# Mutating an antibody Fv against an Rrf2 family nitric oxide-sensitive repressor

Target: MQLTSYTDYSLRALLYIGKNPDRLVTVSEITDHYGVSRNHMVKVVHNLGAHGFIQTVRGKSGGMRLAKKPEEIMIADVVILTEPHMNIQECFSRDTNTCPLIDNCSLMGVLYKARRAFMQVLEEQSLADIL

Starting Fv: VH: EVQLVESGGGLVQPGGSLRLSCAASGFTSKIYVDHWVRQAPGKGLEWVAYIITYFRDASYADSVKGRFTISADTSKNTAYLQMNSLRAEDTAVYYCARTDLTDISSIRGLEQYYFDYWGQGTLVTVSS VL: DIQMTQSPSSLSASVGDRVTITCRASQSIIFRLAWYQQKPGKAPKLLIYSFDTLQSGVPSRFSGSRSGTDFTLTISSLQPEDFATYYCQQGRPSSPTFGQGTKVEIK

This is the structural model for those sequences.
Amino acid sequence: MQLTSYTDYSLRALLYIGKNPDRLVTVSEITDHYGVSRNHMVKVVHNLGAHGFIQTVRGKSGGMRLAKKPEEIMIADVVILTEPHMNIQECFSRDTNTCPLIDNCSLMGVLYKARRAFMQVLEEQSLADIL
Amino acid sequence: EVQLVESGGGLVQPGGSLRLSCAASGFTSKIYVDHWVRQAPGKGLEWVAYIITYFRDASYADSVKGRFTISADTSKNTAYLQMNSLRAEDTAVYYCARTDLTDISSIRGLEQYYFDYWGQGTLVTVSS
Amino acid sequence: DIQMTQSPSSLSASVGDRVTITCRASQSIIFRLAWYQQKPGKAPKLLIYSFDTLQSGVPSRFSGSRSGTDFTLTISSLQPEDFATYYCQQGRPSSPTFGQGTKVEIK
């Protein structure tokens, strides 16, 4: 299982913005700091704004700041909104499932539990915990 | 067609014990979560406990931790709630409910529990 | 645990009225909200899950919406069978919780 670069960029953007609470942060600052594509970061920031994690301010002196306190931004919520799926194995994808184990409820139950344990750890962590 | 049937309710003295059963029939779900939800007379709904079947992973509301134990027997398609050290405030109708996890490919389907199916309820009265 | 605060606790309405019930979560639950209808002596019935998705067989006069941590159940034109108590429920797998309920009574 591997988180997408979209999720990684989303978490990195939030960390950078959260470490600068007293000023607006620009997309260019973030992309320069991490060495990442501006086009990807613009999409990331747009999605974070749409889901209420950041506020954007337009204009020449514009930028971004957190829309919530860091302790109110849960890591699991960011992951849920940025991951298209959380399949540990092919068997979890009903639309593309060619797995020979689909009839084995015991193994599927174990894999479901593993996925829930992963998410449960993230549900207990806020942005504040990783600043 | 699908059905959840609770049993085992009754009158018990404070400090006593009861075991509730929830028998399921007609379900074709491969992965599911069995819940107990209670409602005190004239009051709202309170989630009590769940168990994820096949690996018996359980969670409890704070109000019942240490006193109640949820379990399941998948060969009988039955969930149980063992209630010990009962108190007057445990007096309620106890519903069993089921979350169907059939759509395990969707993150939205796996990251929320809502109660698709409900039984008729069984009354537990804790009184001197 | 996440507290769910419903308002109002009760309301009176006439057949044909538009009815709105609100529910506020104490923390972010994203989409994880369900609405239930309960009539006296009956088990609750799921109306809406994922804050805006109607359960199969639920009339289209029921709808749900979200603004941040505020959730709304709307009945666009109240029918005689809609007089009941309504509950919201947040669905985080760690600890699901219910609102205190809203009783919808005939005026």

The site examined spanned Met74 to Glu123 of the repressor, a mix of helices and loops. Every structure and binding outcome here was predicted computationally, not measured.

Each mutant was compared with its parent, the best design up to that point. Numbering is sequential along each chain, and residues without a VH or VL label belong to the target.

## VH Y54D/F55A/L101I

VH Y54D/F55A/L101I neither helped nor hurt predicted binding and was not kept. In CDR-H2, VH Asp54 lay against Cys105 and Ser106, and VH Ala55 against Gly109 and Lys113. In CDR-H3, VH Ile101 met Tyr112. The starting Fv had no reliable pose for comparison.

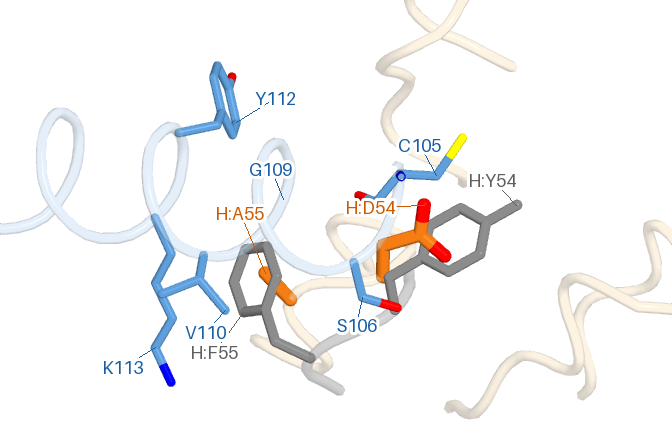
VH Y54D/F55A near Cys105, Ser106, Gly109 and Lys113, with old side chains gray, new ones orange and target residues blue. In every panel, a dashed line is a polar contact in that particular model; the text goes by what most predictions agree on, which may be fewer bonds.

## VH T102K

Applied to the parent, VH T102K favored predicted binding and was carried forward. The Fv now had a defined pose, but this CDR-H3 lysine made no persistent target contact, leaving the gain unexplained.

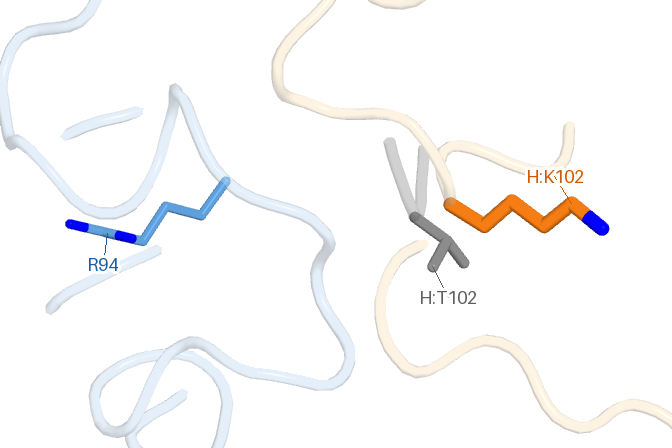
VH T102K near Arg94.

## VH K30E/F55I with VL S28G

VH K30E/F55I with VL S28G produced a loss in predicted binding and was discarded. VH Lys30 had grazed Ile102 and Asp103, VH Phe55 had covered Met108, Gly109 and Tyr112, and VL Ser28 had hydrogen-bonded to Asp77. The mutant could not be placed reliably. Losing the ring, losing the hydroxyl or bringing an acid near Asp103 could each have contributed.

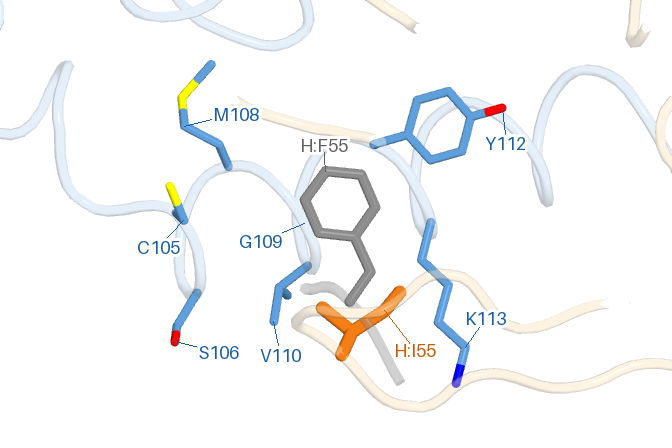
VH F55I near Met108, Gly109 and Tyr112.

## VH D57T

With VH D57T, predicted affinity stayed about level, and the parent stood. This CDR-H2 position traded contact with Lys113 for Tyr112, while VH Arg56 gained a hydrogen bond to Ser106. An acid here appeared dispensable despite the neighboring lysine.

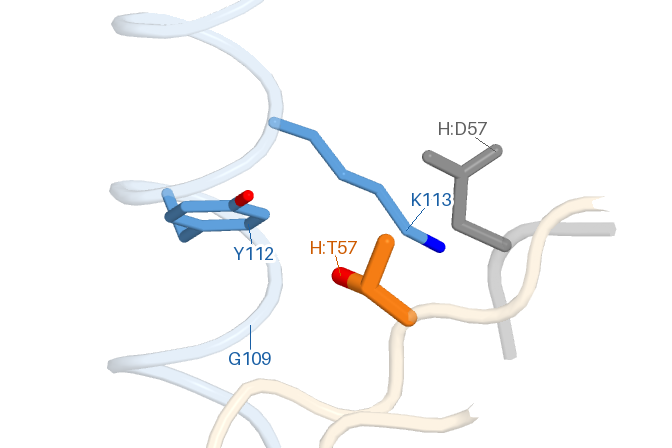
VH D57T near Tyr112 and Lys113.

## VH E111A with VL R32P/P93S

VH E111A with VL R32P/P93S severely hurt predicted binding and was dropped. In the parent, VH Glu111 of CDR-H3 lay against Ile80 and Met119 and formed a salt bridge with Arg116, despite sitting near the acidic Glu123. VL Arg32 paired with Asp77, and VL Pro93 rested on Arg116. Removing both charged partners may explain why the mutant had no defined pose.

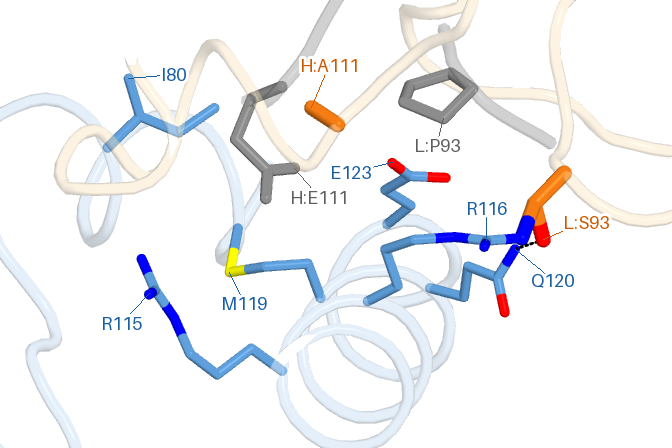
VH E111A and VL P93S near Ile80, Arg116 and Met119.

## VH L101R/S105T/E111I with VL R32K

The combination of VH L101R/S105T/E111I and VL R32K disfavored modelled binding and was set aside. VH Leu101 had only brushed Tyr112, while VH Ser105 had made a backbone hydrogen bond with Phe92. VL Lys32 preserved a positive charge, but VH Ile111 could not form a salt bridge with Arg116. With the pose uncertain, no single cause emerged.

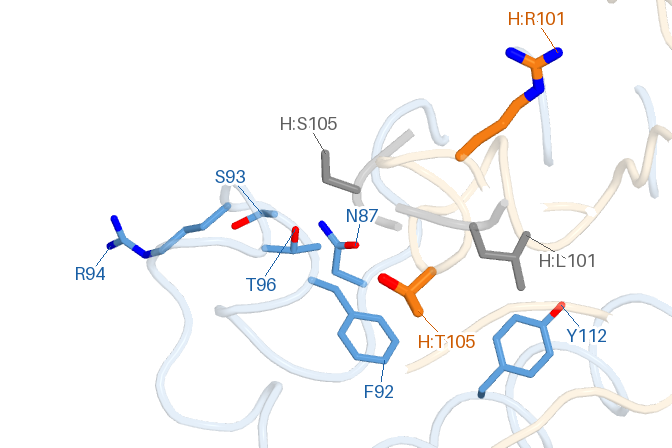
VH L101R/S105T overlaid on the parent's pose, near Phe92, Ser93 and Tyr112.

## VH K30S/I107L/E111G with VL S94N

Introducing VH K30S/I107L/E111G with VL S94N lowered predicted binding, so the parent stayed. VH Ile107 had contacted Ile80 and Met86, whereas VH Lys30 and VL Ser94 had been marginal. No dependable pose remained. VH Gly111 gave up both charge and packing, making it a plausible but unproven cause.

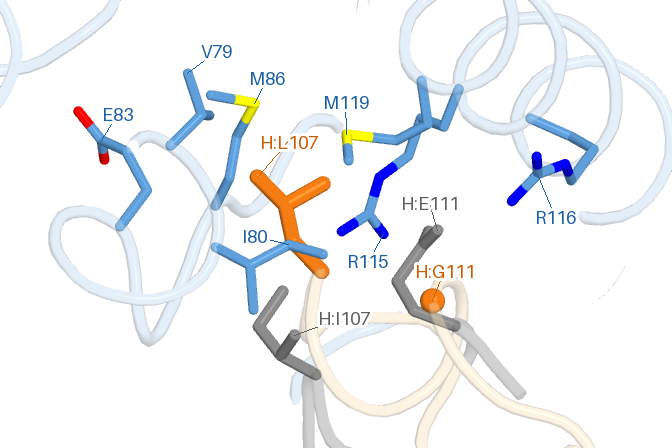
VH I107L/E111G near Ile80, Met86, Arg116 and Met119.

## VL S94Y

VL S94Y retained roughly the parent's predicted affinity and was not adopted. In CDR-L3, the serine had just reached Arg116, and the tyrosine packed against it. Added bulk alone seemed to offer little.

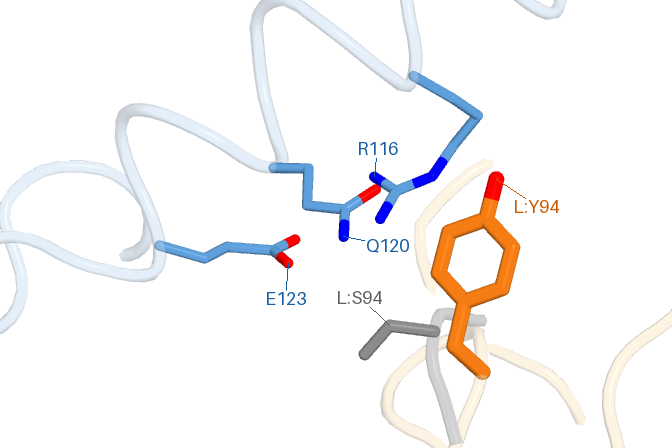
VL S94Y near Arg116 and Gln120.

## VH E111F with VL S28N/S94T

VH E111F with VL S28N/S94T hurt computed binding badly and was discarded. The mutations replaced the acid facing Arg116 with a ring, changed the serine bonded to Asp77 and added a methyl group near Arg116. The pose became uncertain. Small, branched and aromatic replacements of VH Glu111 had now all accompanied losses, though never in isolation.

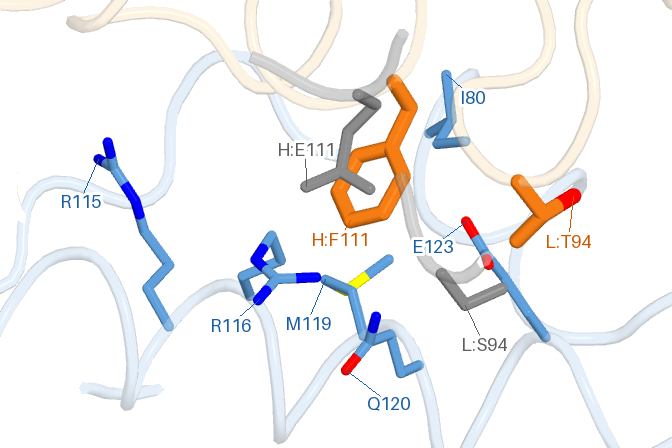
VH E111F and VL S94T near Arg116, Met119 and Glu123.

## VH D57I/K102T/I104L/S105G

Applied together, VH D57I/K102T/I104L/S105G favored predicted binding and became the parent. VH Ile57 contacted Tyr112 as well as Lys113, and the restored VH Thr102 skimmed Arg94 to Thr96. VH Leu104 kept the contacts with Phe92 and Thr96, reached Tyr112 and hydrogen-bonded to Arg115 through its backbone. VH Gly105 kept the backbone bond to Phe92 and added another to Met86, perhaps helped by glycine's flexibility.

The pose shifted, bringing hydrogen bonds from VH Thr28 to Asn97 and from VH Tyr54 to the Leu101 and Ile102 backbone. The VH Glu111–Arg116 and VL Arg32–Asp77 salt bridges were lost, so neither appeared indispensable.

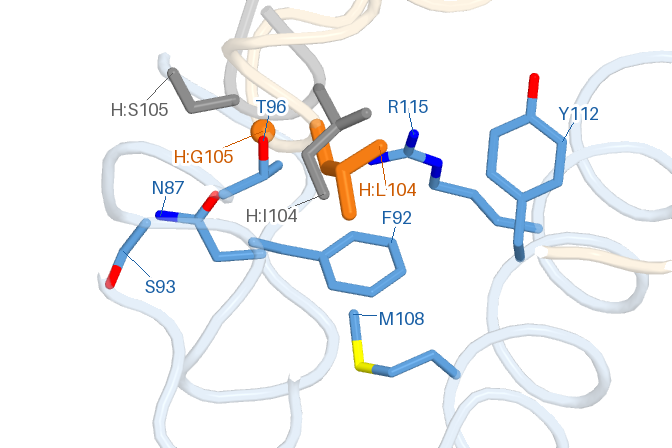
VH I104L/S105G near Phe92, Thr96, Tyr112 and Arg115.

## VH L104Q

VH L104Q produced a loss in modelled binding and was not kept. The glutamine only grazed Phe92, giving up the leucine's contacts with Thr96, Tyr112 and Arg115, and CDR-H1 lost contacts too. A polar amide probably suited this aromatic-lined spot poorly.

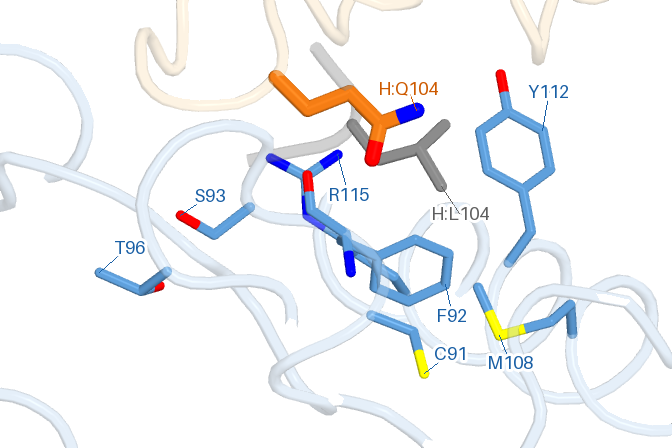
VH L104Q near Phe92, Thr96 and Tyr112.

## VH T102G

With VH T102G, predicted affinity fell, and the threonine stayed. Its light contact with Arg94 to Thr96 disappeared, as did the VH Thr28 bond to Asn97, although VH Glu111 regained Arg116. Since lysine had served earlier without steady contact, glycine may simply have left the loop too flexible.

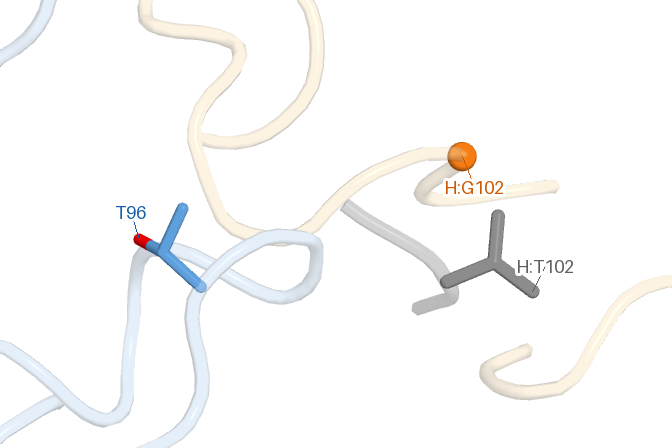
VH T102G near Thr96.

## VH S29H/Y54R/I107K/Y113W

VH S29H/Y54R/I107K/Y113W made little difference to predicted binding and was not carried forward. VH His29, like the serine, brushed Asn97. VH Arg54 kept only Cys105 from the tyrosine's partners. VH Lys107 lost Ile80, His85 and Met86, and VH Trp113 lost a hydrogen bond to Tyr112. VH Leu110 picked up Ile80, but the contacts did not explain why so many losses were tolerated.

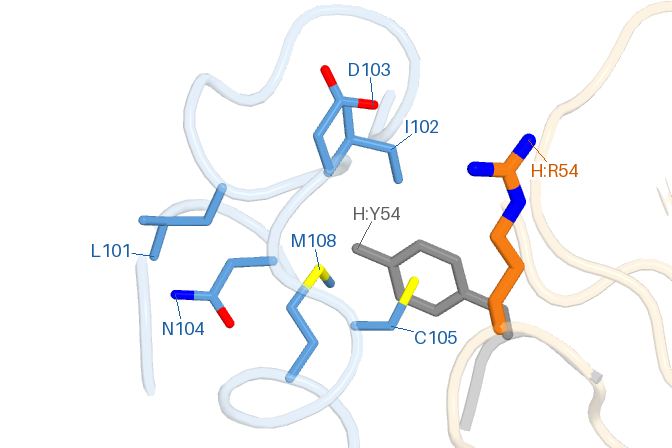
VH Y54R near Ile102, Cys105 and Met108.

## VL S94E

VL S94E favored computed binding and joined the parent. Where serine had made glancing contact, glutamate packed against Arg116 and formed a salt bridge with it. VH Glu111 also paired with Arg116 again, though VL Arg32 and VL Arg92 now lay near that positive charge and CDR-H1 lost contacts. Given the neutral result with tyrosine, charge was the likely benefit.

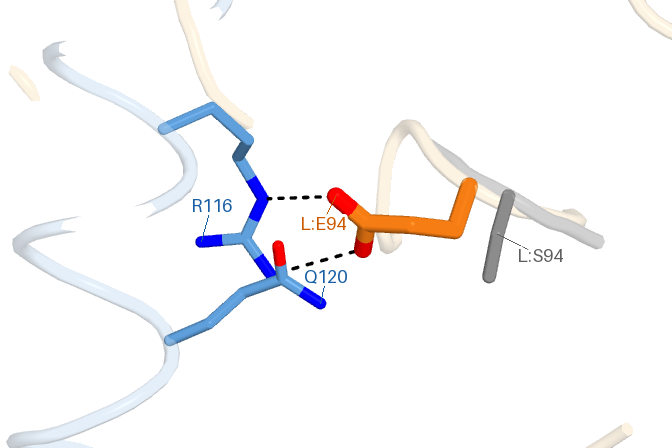
VL S94E near Arg116 and Gln120.

## VH I107L/L110M/Y113R

VH I107L/L110M/Y113R produced a gain in predicted binding and was kept. VH Leu107 retained Ile80, Met86 and Met119 and added Glu83 and Arg115, suggesting a better fit to this largely nonpolar patch. VH Met110 held Tyr112 but released Arg115, and VH Arg113 preserved the hydrogen bond to Tyr112. CDR-H1 regained Asn97 and Ile102. No mutation could be credited individually.

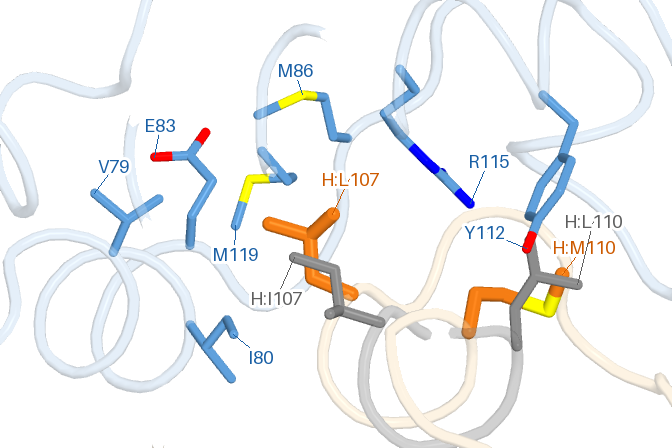
VH I107L/L110M near Ile80, Met86, Tyr112 and Met119.

## What this target wants from a binder

The best design carried VH D57I/I104L/S105G/I107L/L110M/Y113R and VL S94E. It had a well-defined modelled interface and was predicted to bind far better than the starting Fv.

Final Fv: VH: EVQLVESGGGLVQPGGSLRLSCAASGFTSKIYVDHWVRQAPGKGLEWVAYIITYFRIASYADSVKGRFTISADTSKNTAYLQMNSLRAEDTAVYYCARTDLTDLGSLRGMEQRYFDYWGQGTLVTVSS VL: DIQMTQSPSSLSASVGDRVTITCRASQSIIFRLAWYQQKPGKAPKLLIYSFDTLQSGVPSRFSGSRSGTDFTLTISSLQPEDFATYYCQQGRPESPTFGQGTKVEIK

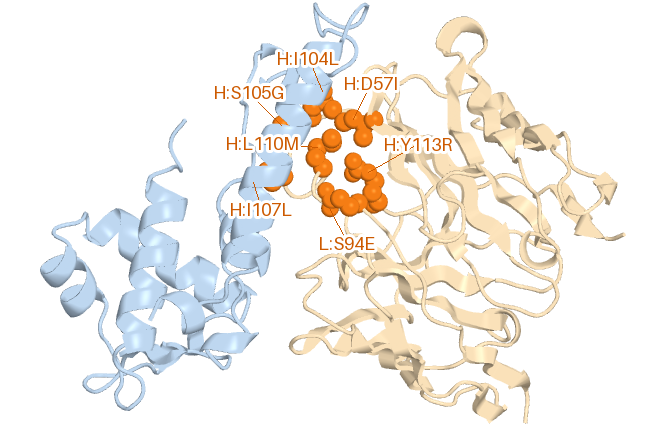
The final complex, with the target pale blue, the Fv pale orange and side chains differing from the start as orange spheres.

The predictions favored nonpolar packing along the target's helices and loops: VH Leu104 on Phe92, VH Leu107 among Ile80, Met86 and Met119, and VH Phe55, Ile57 and Met110 around Tyr112. VH Gly105 and Thr102 supplied backbone hydrogen bonds to the loop region. Of these positions, single mutations supported only VH Leu104 and Thr102.

They also favored complementary charges: acids at VL 94 and probably VH 111 facing Arg116. In the final model, VL Arg32 and Arg92 paired with Glu123, and framework VL Arg66 with Asp77.

The predictions argued against glutamine at VH 104, glycine at VH 102 and, less certainly, uncharged replacements for VH Glu111.